# Reading the interface between a minibinder and RimM

The surface in question belongs to Dictyoglomus RimM, a ribosome maturation factor. It combines strands bearing exposed aromatic side chains, loops carrying acidic residues, and a neighbouring hydrophobic patch. The binder covering it has 77 residues, arranged as a long N-terminal loop and four helices. Nothing here is measured: every structure and outcome is predicted.

Target sequence: MVRIAKLGEPFGIKGGIKIWPFFDLIGTLKKGQKIYLSWGDTLLVRRELSLENIREHNKGYVIYFSEILTRDEAEKIRGNWLLIEEEDLPKLPEGQYYTYQIMGLSVYEESGEYLGKVKEILETGSNDVYIVEGEEEDIYIPAIKDVIVEINLEEGKIVIRKMKEY

Starting binder: SDFYPYGTVEGLTPEMQLMRLIYRYAPERADELAAKADRASEEEDDAILEEMLEAGREALEAAGLGPAWPYFYRSLQ

This is the structural model for those sequences.
């Protein structure tokens, strides 16, 4: 399950709800997409809904579900997390990956030297930063083509080029 | 990025990127900011963005990820 948004306040009288989107490609989701609700820090699914539409409004976005048709119904689900199944995620172009695919992978230099495992990923407005737990200190790796040599999901490894330290 | 067939969703705004970060590391603070943003007038937008910036930096520092803040901040441009 992947978190795609958090439900905010109801919008209008036809069941619309404002969202904080967390998924860059949320606008590519199609009508009929199964979306699951969860509350709090758990991924425990409480309800399954069907996507009707996502509309831009002012500086934000409003989501509609086939099952939520009134403001009162929208109010009952406000504050929930929205999730989709990993298999429903859009296919990414070659060389792009979802964070869940990269977490915990073993990182090596081109030389074959083992650096550690990915313990955290910082998502940014440009490139992700992989945070690798080394023996003594964390290693911050920008996920850019000048640095990443190979990502091999089957072998569970990432190979990086140790470029100039500027 | 250009896969938004039903509207003009052009990715995440700086506010949305900040809220994603704050929800990950300081979810209670993020709930407060989200509520404040929902009530805000257009005139208050810059002040709320500044609060989100400070909260994002503080959240990373508290998580032991302070060295990552410059990477994140620069990317908001």
């Amino acid at each position: 399950m992947v978190r795609i948004a958090k439900l905010g306040e109801p919008f209008g009288i036809k069941g619309g709800i404002k969202i904080w989107p967390f998924f860059d490609l949320i606008g590519t989701l199609k009508k009929g997409q199964k979306i699951y609700l969860s509350w709090g820090d758990t991924l425990l699914v409480r309800r399954e809904l069907s996507l009707e539409n996502i509309r831009e409004h002012n500086k934000g976005y409003v989501i509609y579900f086939s099952e939520i048709l009134t403001r009162d119904e929208a109010e009952k689900i406000r504050g929930n997390w929205l999730l989709i199944e990993e298999e429903d995620l859009p296919k990414l172009p070659e060389g792009q990956y979802y964070t869940y695919q990269i977490m915990g992978l073993s990182v090596y230099e081109e030389s074959g030297e083992y650096l550690g495992k990915v313990k955290e990923i910082l998502e940014t407005g440009s490139n992700d930063v992989y945070i690798v737990e080394g023996e003594e200190e964390d290693i911050y790796i920008p996920a850019i083509k000048d640095v990443i040599v190979e990502i091999n999901l089957e072998e569970g490894k990432i190979v990086i080029r140790k470029m100039k330290e500027y | 990025s250009d896969f938004y067939p039903y509207g003009t969703v052009e990715g995440l705004t700086p506010e949305m990127q900040l809220m994603r970060l704050i929800y990950r590391y300081a979810p209670e603070r993020a709930d407060e900011l989200a509520a404040k943003a929902d009530r805000a007038s257009e005139e208050e937008d810059d002040a709320i963005l500044e609060e989100m910036l400070e909260a994002g930096r503080e959240a990373l520092e508290a998580a032991g990820l302070g060295p990552a803040w410059p990477y994140f901040y620069r990317s908001l441009q």

In the starting model, binder helix 1 runs from the target's Trp20 and Phe22 to its Glu120–Gly125 segment. Helix 2 flanks target Trp20, helix 3 reaches target Lys59, and helix 4 covers target Leu122, Val129, Ile131 and Tyr140. Each round mutates the current lead, initially the starting binder, and only predicted improvements carry forward.

## Helix 1, the N-terminal loop and the acidic residues

Round 1. The p.Val9Ile + p.Glu15Ile + p.Arg20Tyr variant, modelled with the target, is seemingly a far weaker binder than the current lead. Binder Val9 and Glu15 only graze RimM, whereas binder Arg20 forms salt bridges with target Asp24 and Glu123 and hydrogen bonds to the target's Phe22 backbone. Tyrosine lacks the positive charge, making it the main suspect, but the variant cannot be placed reliably.

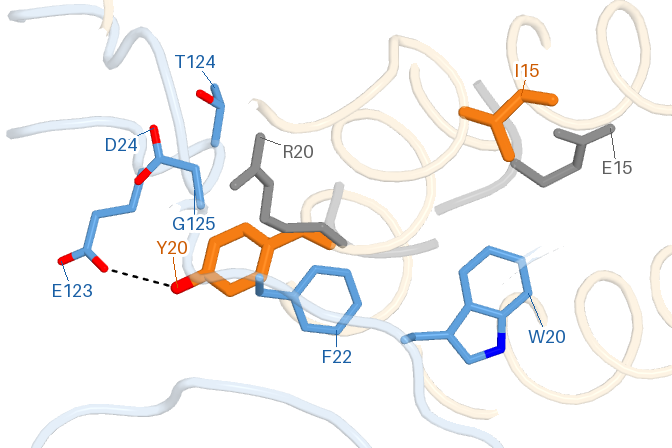
Binder p.Arg20Tyr + p.Glu15Ile near target Trp20, Phe22, Asp24 and Glu123, with old side chains gray, new ones orange and target residues blue. The close-ups each come from a single predicted structure, whose polar contacts are dashed; the text follows the consensus of the predictions, so the two can differ.

Round 2. The mutation p.Val9Thr is predicted to underperform the current lead. The valine just brushes target Ile26, while threonine's hydroxyl finds the backbone of target Gly125. However, the binder shifts, losing the salt bridges from its Arg20 to target Asp24 and from its Asp45 to target Lys59. The new loop contacts apparently fail to cover that cost.

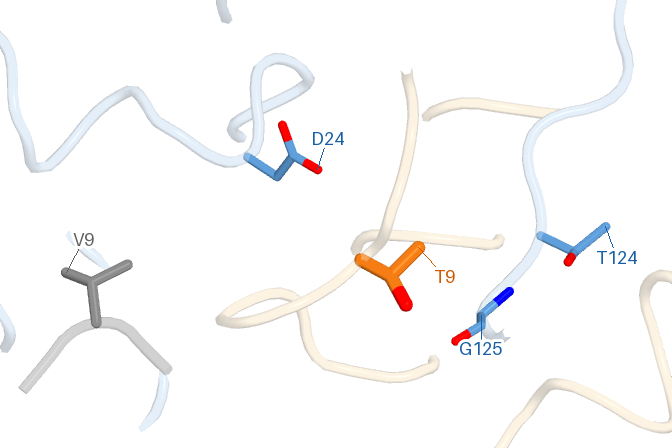
Binder p.Val9Thr near target Asp24, Thr124 and Gly125, with the old binder superimposed on the new pose.

Round 3. For p.Thr8His + p.Arg20Ile + p.Phe72Met, predicted binding is greatly weakened relative to the current lead. Binder Thr8 has no steady partner to lose, but isoleucine cannot replace arginine's salt bridges, and methionine removes the ring lying against target Leu122 and Thr124. No dependable complex emerges, and the blame cannot be divided.

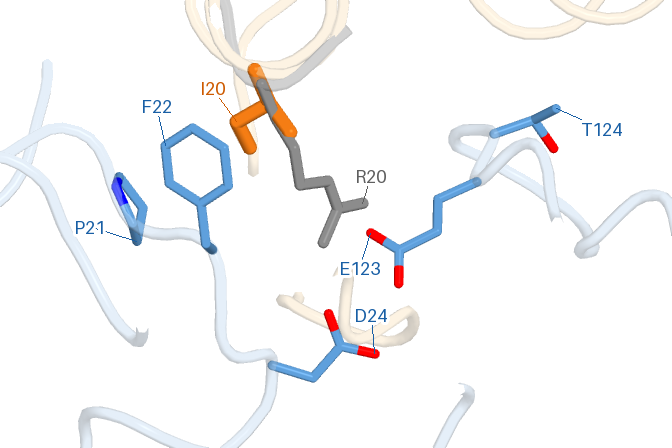
Binder p.Arg20Ile beside target Phe22, Asp24 and Glu123.

Round 4. The computed effect of p.Thr8His + p.Gln17Tyr + p.Ala34Tyr on binding is detrimental. Previously unengaged, binder position 8 now reaches target Asp24 and Gly125. Binder Tyr17 swaps glutamine's hydrogen bond to the target's Gly125 backbone for one to its Asp24, and binder Tyr34 touches target Lys6 as well as Trp20. The bulkier side chains may crowd the interface, since the pose moves and binder Arg20 stops lying against target Glu123.

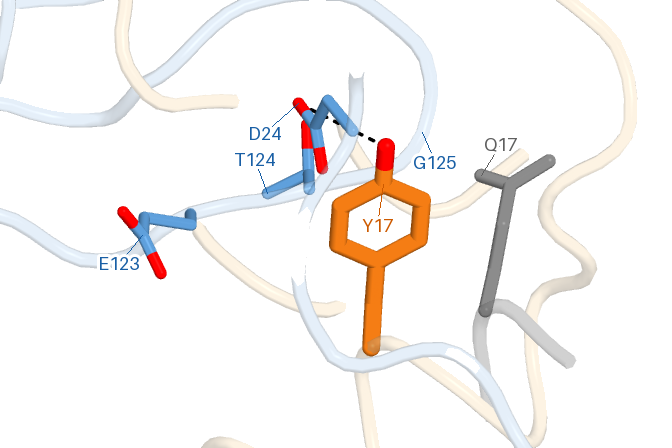
Binder p.Gln17Tyr among target Asp24, Glu123, Thr124 and Gly125.

## Around target Pro21 and the Thr124 loop

Round 5. The set p.Tyr4Phe + p.Val9Asn + p.Met16Glu is worth a look, because it is predicted to impair binding. Binder positions 4 and 9 go from glancing contacts to hydrogen bonds with target Gln96 and Thr124, respectively. Meanwhile, binder Met16 covers target Trp20, Pro21, Gly60 and Tyr61, and glutamate keeps only Trp20 and Pro21. Putting a carboxylate in this largely nonpolar spot is a plausible cause.

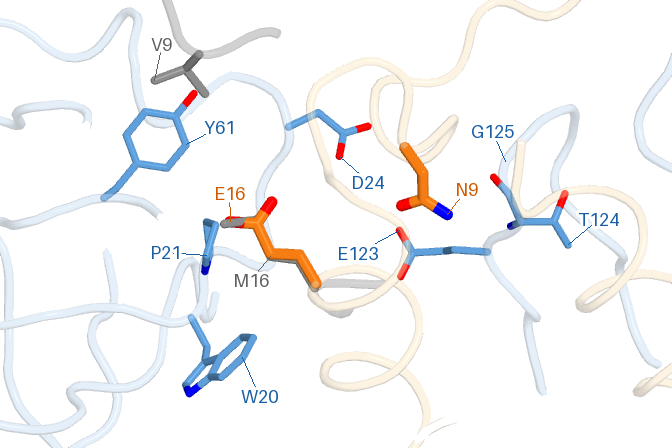
Binder p.Met16Glu + p.Val9Asn with target Trp20, Pro21, Tyr61 and Thr124.

Round 6. Modelled with RimM, the p.Ser1Asn + p.Leu12Ser + p.Phe72His variant appears to bind far more weakly. It has no trustworthy placement, so only the old contacts offer clues. Binder Ser1 makes no lasting contact, but the binder's Leu12 rests on target Pro21 and its Phe72 on target Leu122 and Thr124. Making both more polar probably removes useful hydrophobic burial.

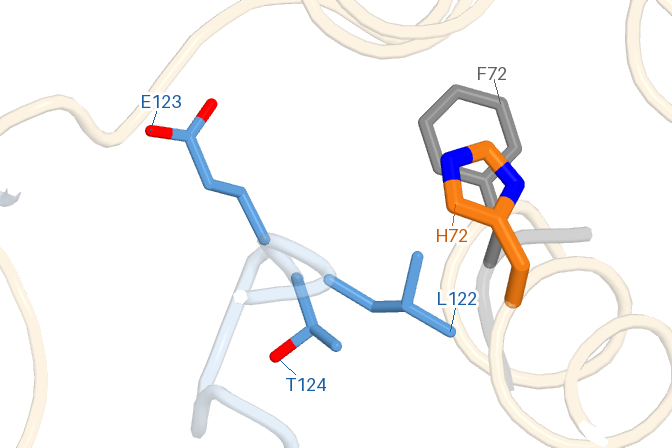
Binder p.Phe72His beside target Leu122, Glu123 and Thr124.

Round 7. The combination p.Tyr4Asn + p.Leu12Lys + p.Met52Leu is expected to underperform the current lead. Binder positions 4 and 52 lose only faint contacts, while position 12 trades target Pro21 for a salt bridge to target Asp24. In the shifted pose, binder Met16 leaves target Tyr61, and binder Arg20 moves its hydrogen bond from the target's Phe22 backbone to that of Pro21. The lysine may be unsettling the arginine's network.

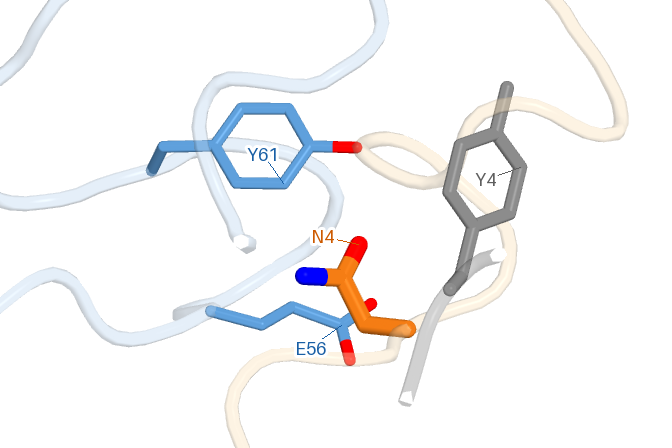
Binder p.Tyr4Asn with target Glu56 and Tyr61, the old binder overlaid on the new pose.

Round 8. With p.Gln17Asn, predicted binding is essentially unchanged, and the current lead stays. The shorter amide loses the hydrogen bond to the target's Gly125 backbone. As the pose adjusts, binder Arg20 gains one to the target's Thr124 backbone, and binder Asp45 parts from target Lys59. The glutamine's bond therefore looks replaceable.

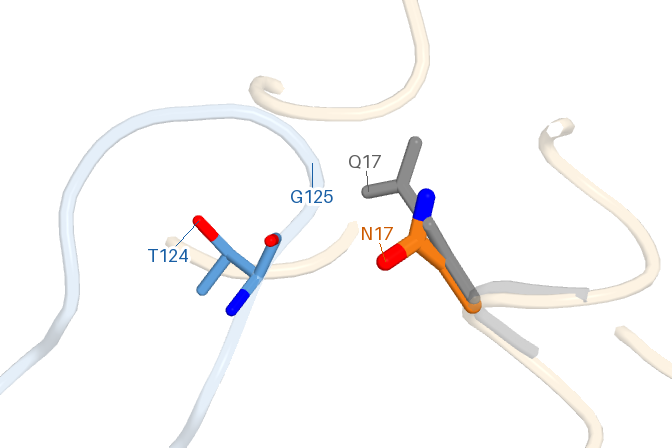
Binder p.Gln17Asn next to target Thr124 and Gly125.

## The C-terminal half of helix 1

Round 9. The predicted effect of p.Gln17Arg + p.Tyr23Glu + p.Asp45Glu on binding is unfavorable. Binder positions 17 and 45 lose their links to target Gly125 and Lys59 without finding replacements. Binder Glu23 still meets target Phe22 and Trp81 but loses tyrosine's contact with target Lys6. Since round 8 tolerates losing those polar links, replacing a ring with a charge beside aromatic residues is the likelier problem.

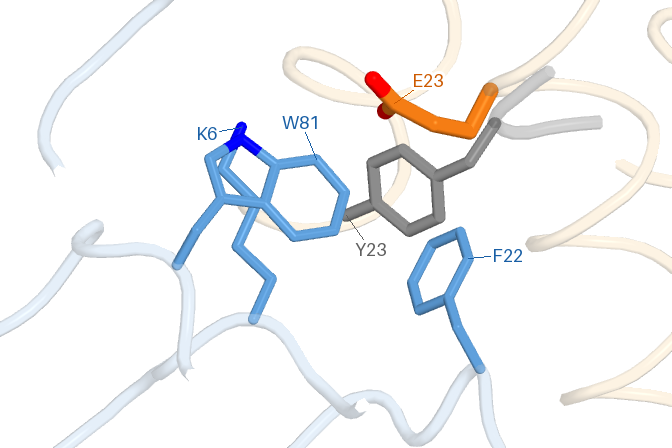
Binder p.Tyr23Glu with target Lys6, Phe22 and Trp81.

Round 10. The set p.Thr8Asn + p.Val9Lys + p.Tyr25Lys deserves a look, because it hardly moves predicted binding, and it is not kept. Binder position 8 stays unengaged, Lys9 gains a salt bridge to target Asp128, and binder Lys25 turns tyrosine's hydrogen bond with target Glu120 into a salt bridge. However, binder Arg24 loses its own bridge to that glutamate, and binder Asp45 loses target Lys59. Gains and losses seem to cancel.

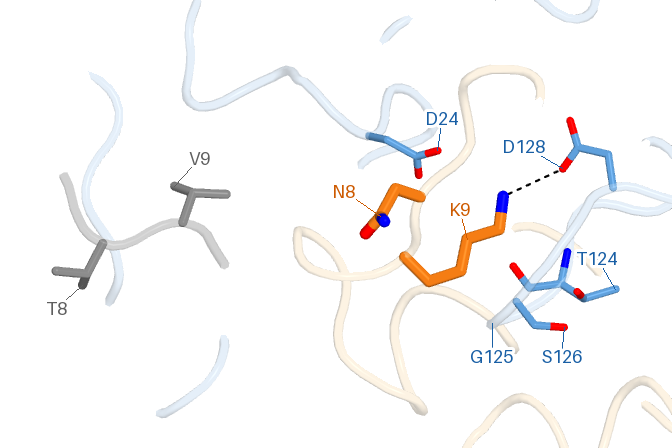
Binder p.Val9Lys + p.Thr8Asn near target Thr124, Gly125, Ser126 and Asp128, with the old binder fitted onto the new pose.

Round 11. The p.Arg20Gln variant, modelled in the complex, is seemingly a far weaker binder. Glutamine still touches target Phe22 and hydrogen bonds to target Glu123, but the salt bridges and the bond to the target's Phe22 backbone disappear. New contacts from binder Tyr6 do not rescue the shifted pose. This single mutation isolates what rounds 1 and 3 suggest: the acidic site appears to need arginine's charge and reach.

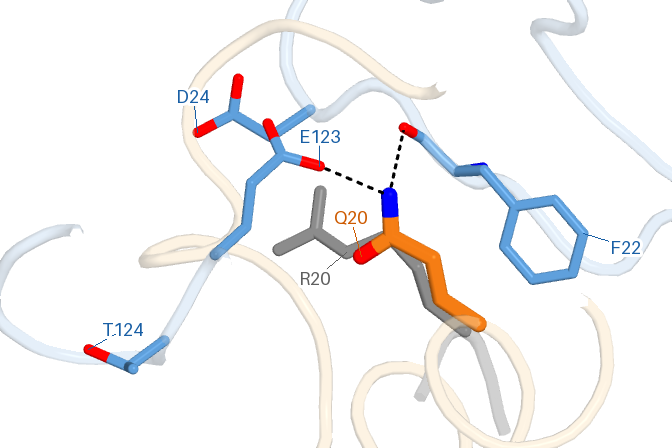
Binder p.Arg20Gln facing target Phe22, Asp24, Glu123 and Thr124.

## The aromatic surface and the patch under helix 4

Round 12. Alone, p.Phe72His is predicted to fall short of the current lead. Histidine keeps the contact with target Leu122 but loses target Thr124, and the binder settles with its Ala68 also against that leucine. The smaller, more polar ring presumably covers this patch less well. The loss is milder than in round 6, suggesting that the other mutations there add to the damage.

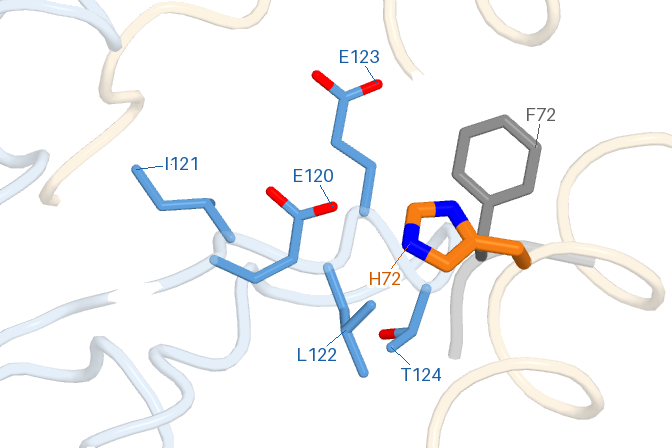
Binder p.Phe72His along the target segment from Glu120 to Thr124.

Round 13. For p.Leu12Phe + p.Met19His + p.Ala34Met, predicted binding is improved, and this variant becomes the current lead. Where leucine meets only target Pro21, binder Phe12 also reaches target Phe23, Asp24 and Tyr61. Binder His19 and Met34 both keep their predecessors' contact with target Trp20, adding target Phe22 and Lys6, respectively. Flat rings plausibly suit this aromatic surface, although no single mutation can take the credit.

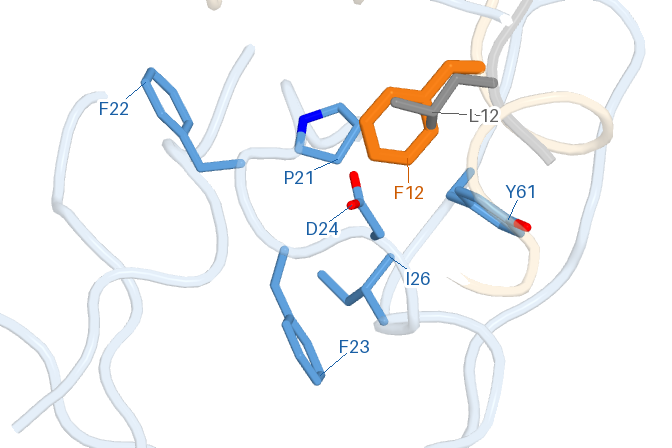
Binder p.Leu12Phe among target Pro21, Phe23, Asp24 and Tyr61.

Round 14. The computed effect of p.Tyr4Asn on binding is about neutral, so the tyrosine stays. It has no persistent partner in the current lead, and asparagine merely skims target Gln96. Binder Asp38 loses its contact with target Trp20 at no evident cost. The side chain at binder position 4 seems to contribute little.

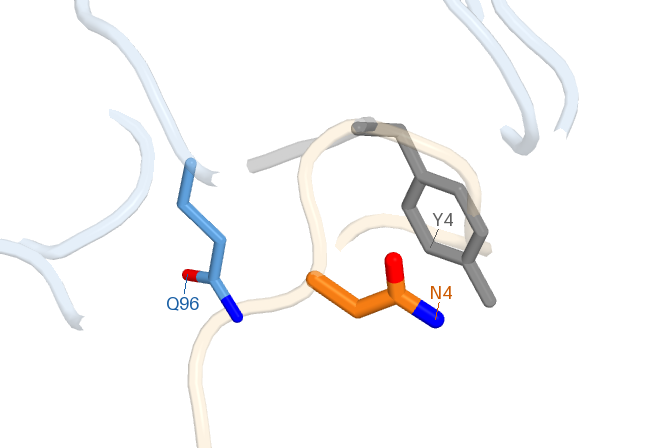
Binder p.Tyr4Asn near target Gln96, with the old binder superimposed on the new pose.

Round 15. The set p.Tyr4Leu + p.Tyr6Arg + p.Ser75Pro merits a look, because it is predicted to impair binding severely. No reliable bound arrangement emerges. Neither binder tyrosine holds a steady contact in the current lead, but binder Ser75 sits against target Thr124 and hydrogen bonds to the target's Gly125 backbone. Proline removes the hydroxyl and may distort helix 4, a reasonable explanation that is not tested separately.

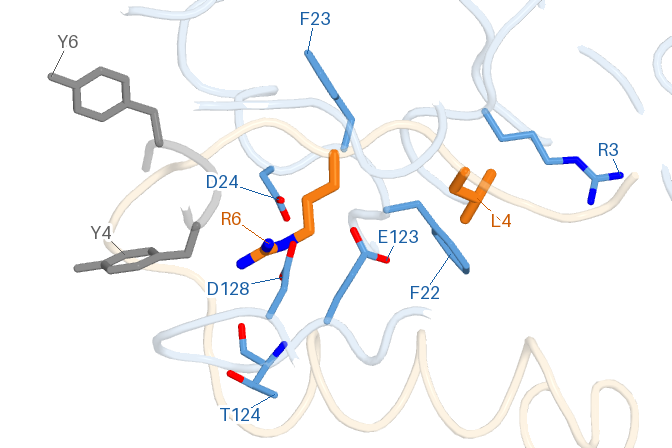
Binder p.Tyr6Arg + p.Tyr4Leu with target Arg3, Phe22, Asp24 and Glu123, the variant overlaid on the earlier design's pose.

Round 16. Modelled with the target, the p.Tyr4Ser + p.Gly11Phe + p.Ala68Leu variant seems no different as a binder and is not carried forward. Binder position 4 stays unengaged, while Phe11 firms up glycine's faint contact with target Tyr61. Binder Leu68 extends beyond alanine's partner, target Tyr140, to target Leu122, Val129 and Ile131. Nearby, binder Leu65 and Pro67 lose contacts, so the added bulk may simply redistribute the packing.

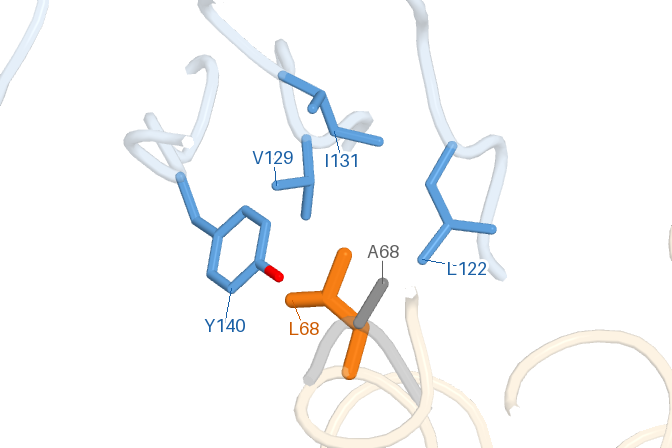
Binder p.Ala68Leu against target Leu122, Val129, Ile131 and Tyr140.

Round 17. The combination p.Val9Ile + p.Glu15Asp + p.Ala68Glu is predicted to underperform the current lead by a wide margin. Binder position 9 moves from target Gly125 and Ser126 to target Asp24, and binder position 15 stays on target Trp20. Binder Glu68 brings a charge against target Leu122 and Tyr140, while binder Leu65 and Pro67 come away from target Ile131 and Tyr140. Since leucine is tolerated there in round 16, charge is a likelier culprit than size, though the accompanying mutations may contribute.

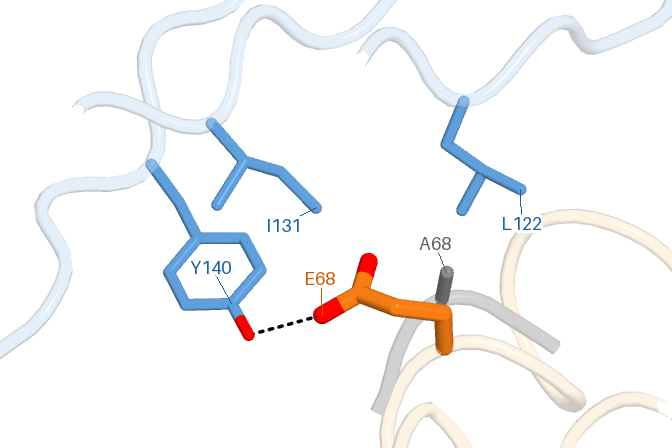
Binder p.Ala68Glu against target Leu122, Ile131 and Tyr140.

## Helix 2 and target Trp20

Round 18. With p.Met34Ala, predicted binding is improved, making this the current lead. Alanine gives up target Lys6 but keeps target Trp20, and the pose shifts, taking binder Val9 off target Gly125. These contacts do not explain the gain. A small side chain may let helix 2 sit more comfortably, which also fits the tyrosine in round 4. The reversion suggests that round 13 succeeds despite its methionine.

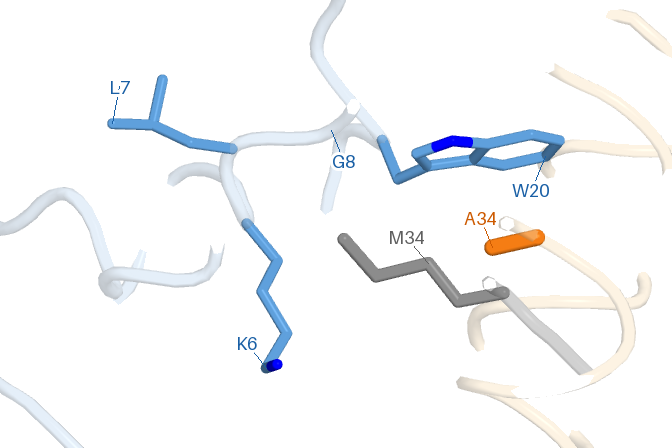
Binder p.Met34Ala beside target Lys6, Leu7, Gly8 and Trp20.

## The whole interface

The best design is the round 18 variant, predicted to bind far better than the start while differing from it only by p.Leu12Phe + p.Met19His.

Final binder: SDFYPYGTVEGFTPEMQLHRLIYRYAPERADELAAKADRASEEEDDAILEEMLEAGREALEAAGLGPAWPYFYRSLQ

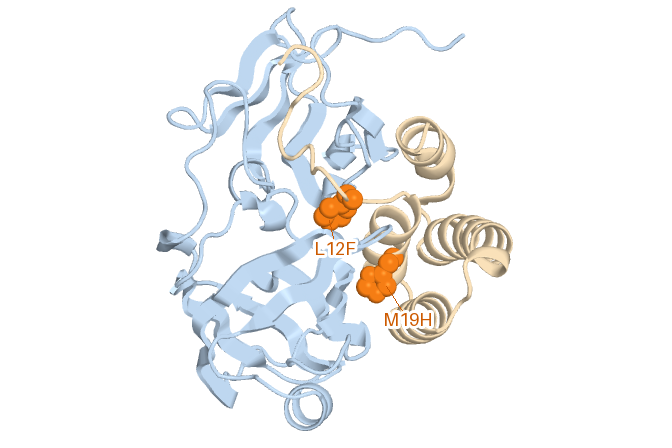
The whole final complex, with the target pale blue, the binder pale orange and the p.Leu12Phe + p.Met19His side chains as orange spheres.

The predictions most clearly favor arginine at binder position 20, linking target Asp24, Glu123 and the Phe22 backbone. On the aromatic surface from target Trp20 to Phe23, they favor binder Phe12 and His19 as a pair, with a small Ala34 alongside. Keeping the binder's hydrophobic Met16 and aromatic Tyr23 also looks preferable, though that evidence comes from combined mutations.

On binder helix 4, the models prefer Phe72 to histidine and, less certainly, favor a nonpolar residue at position 68 and the hydrogen-bonding Ser75. Binder position 4 appears permissive, and position 17 accepts a shorter amide.

The predictions argue against removing binder Arg20, placing carboxylates on the target's nonpolar patches, or putting proline into helix 4. They also discourage adding bulk or loop hydrogen bonds where these displace existing contacts.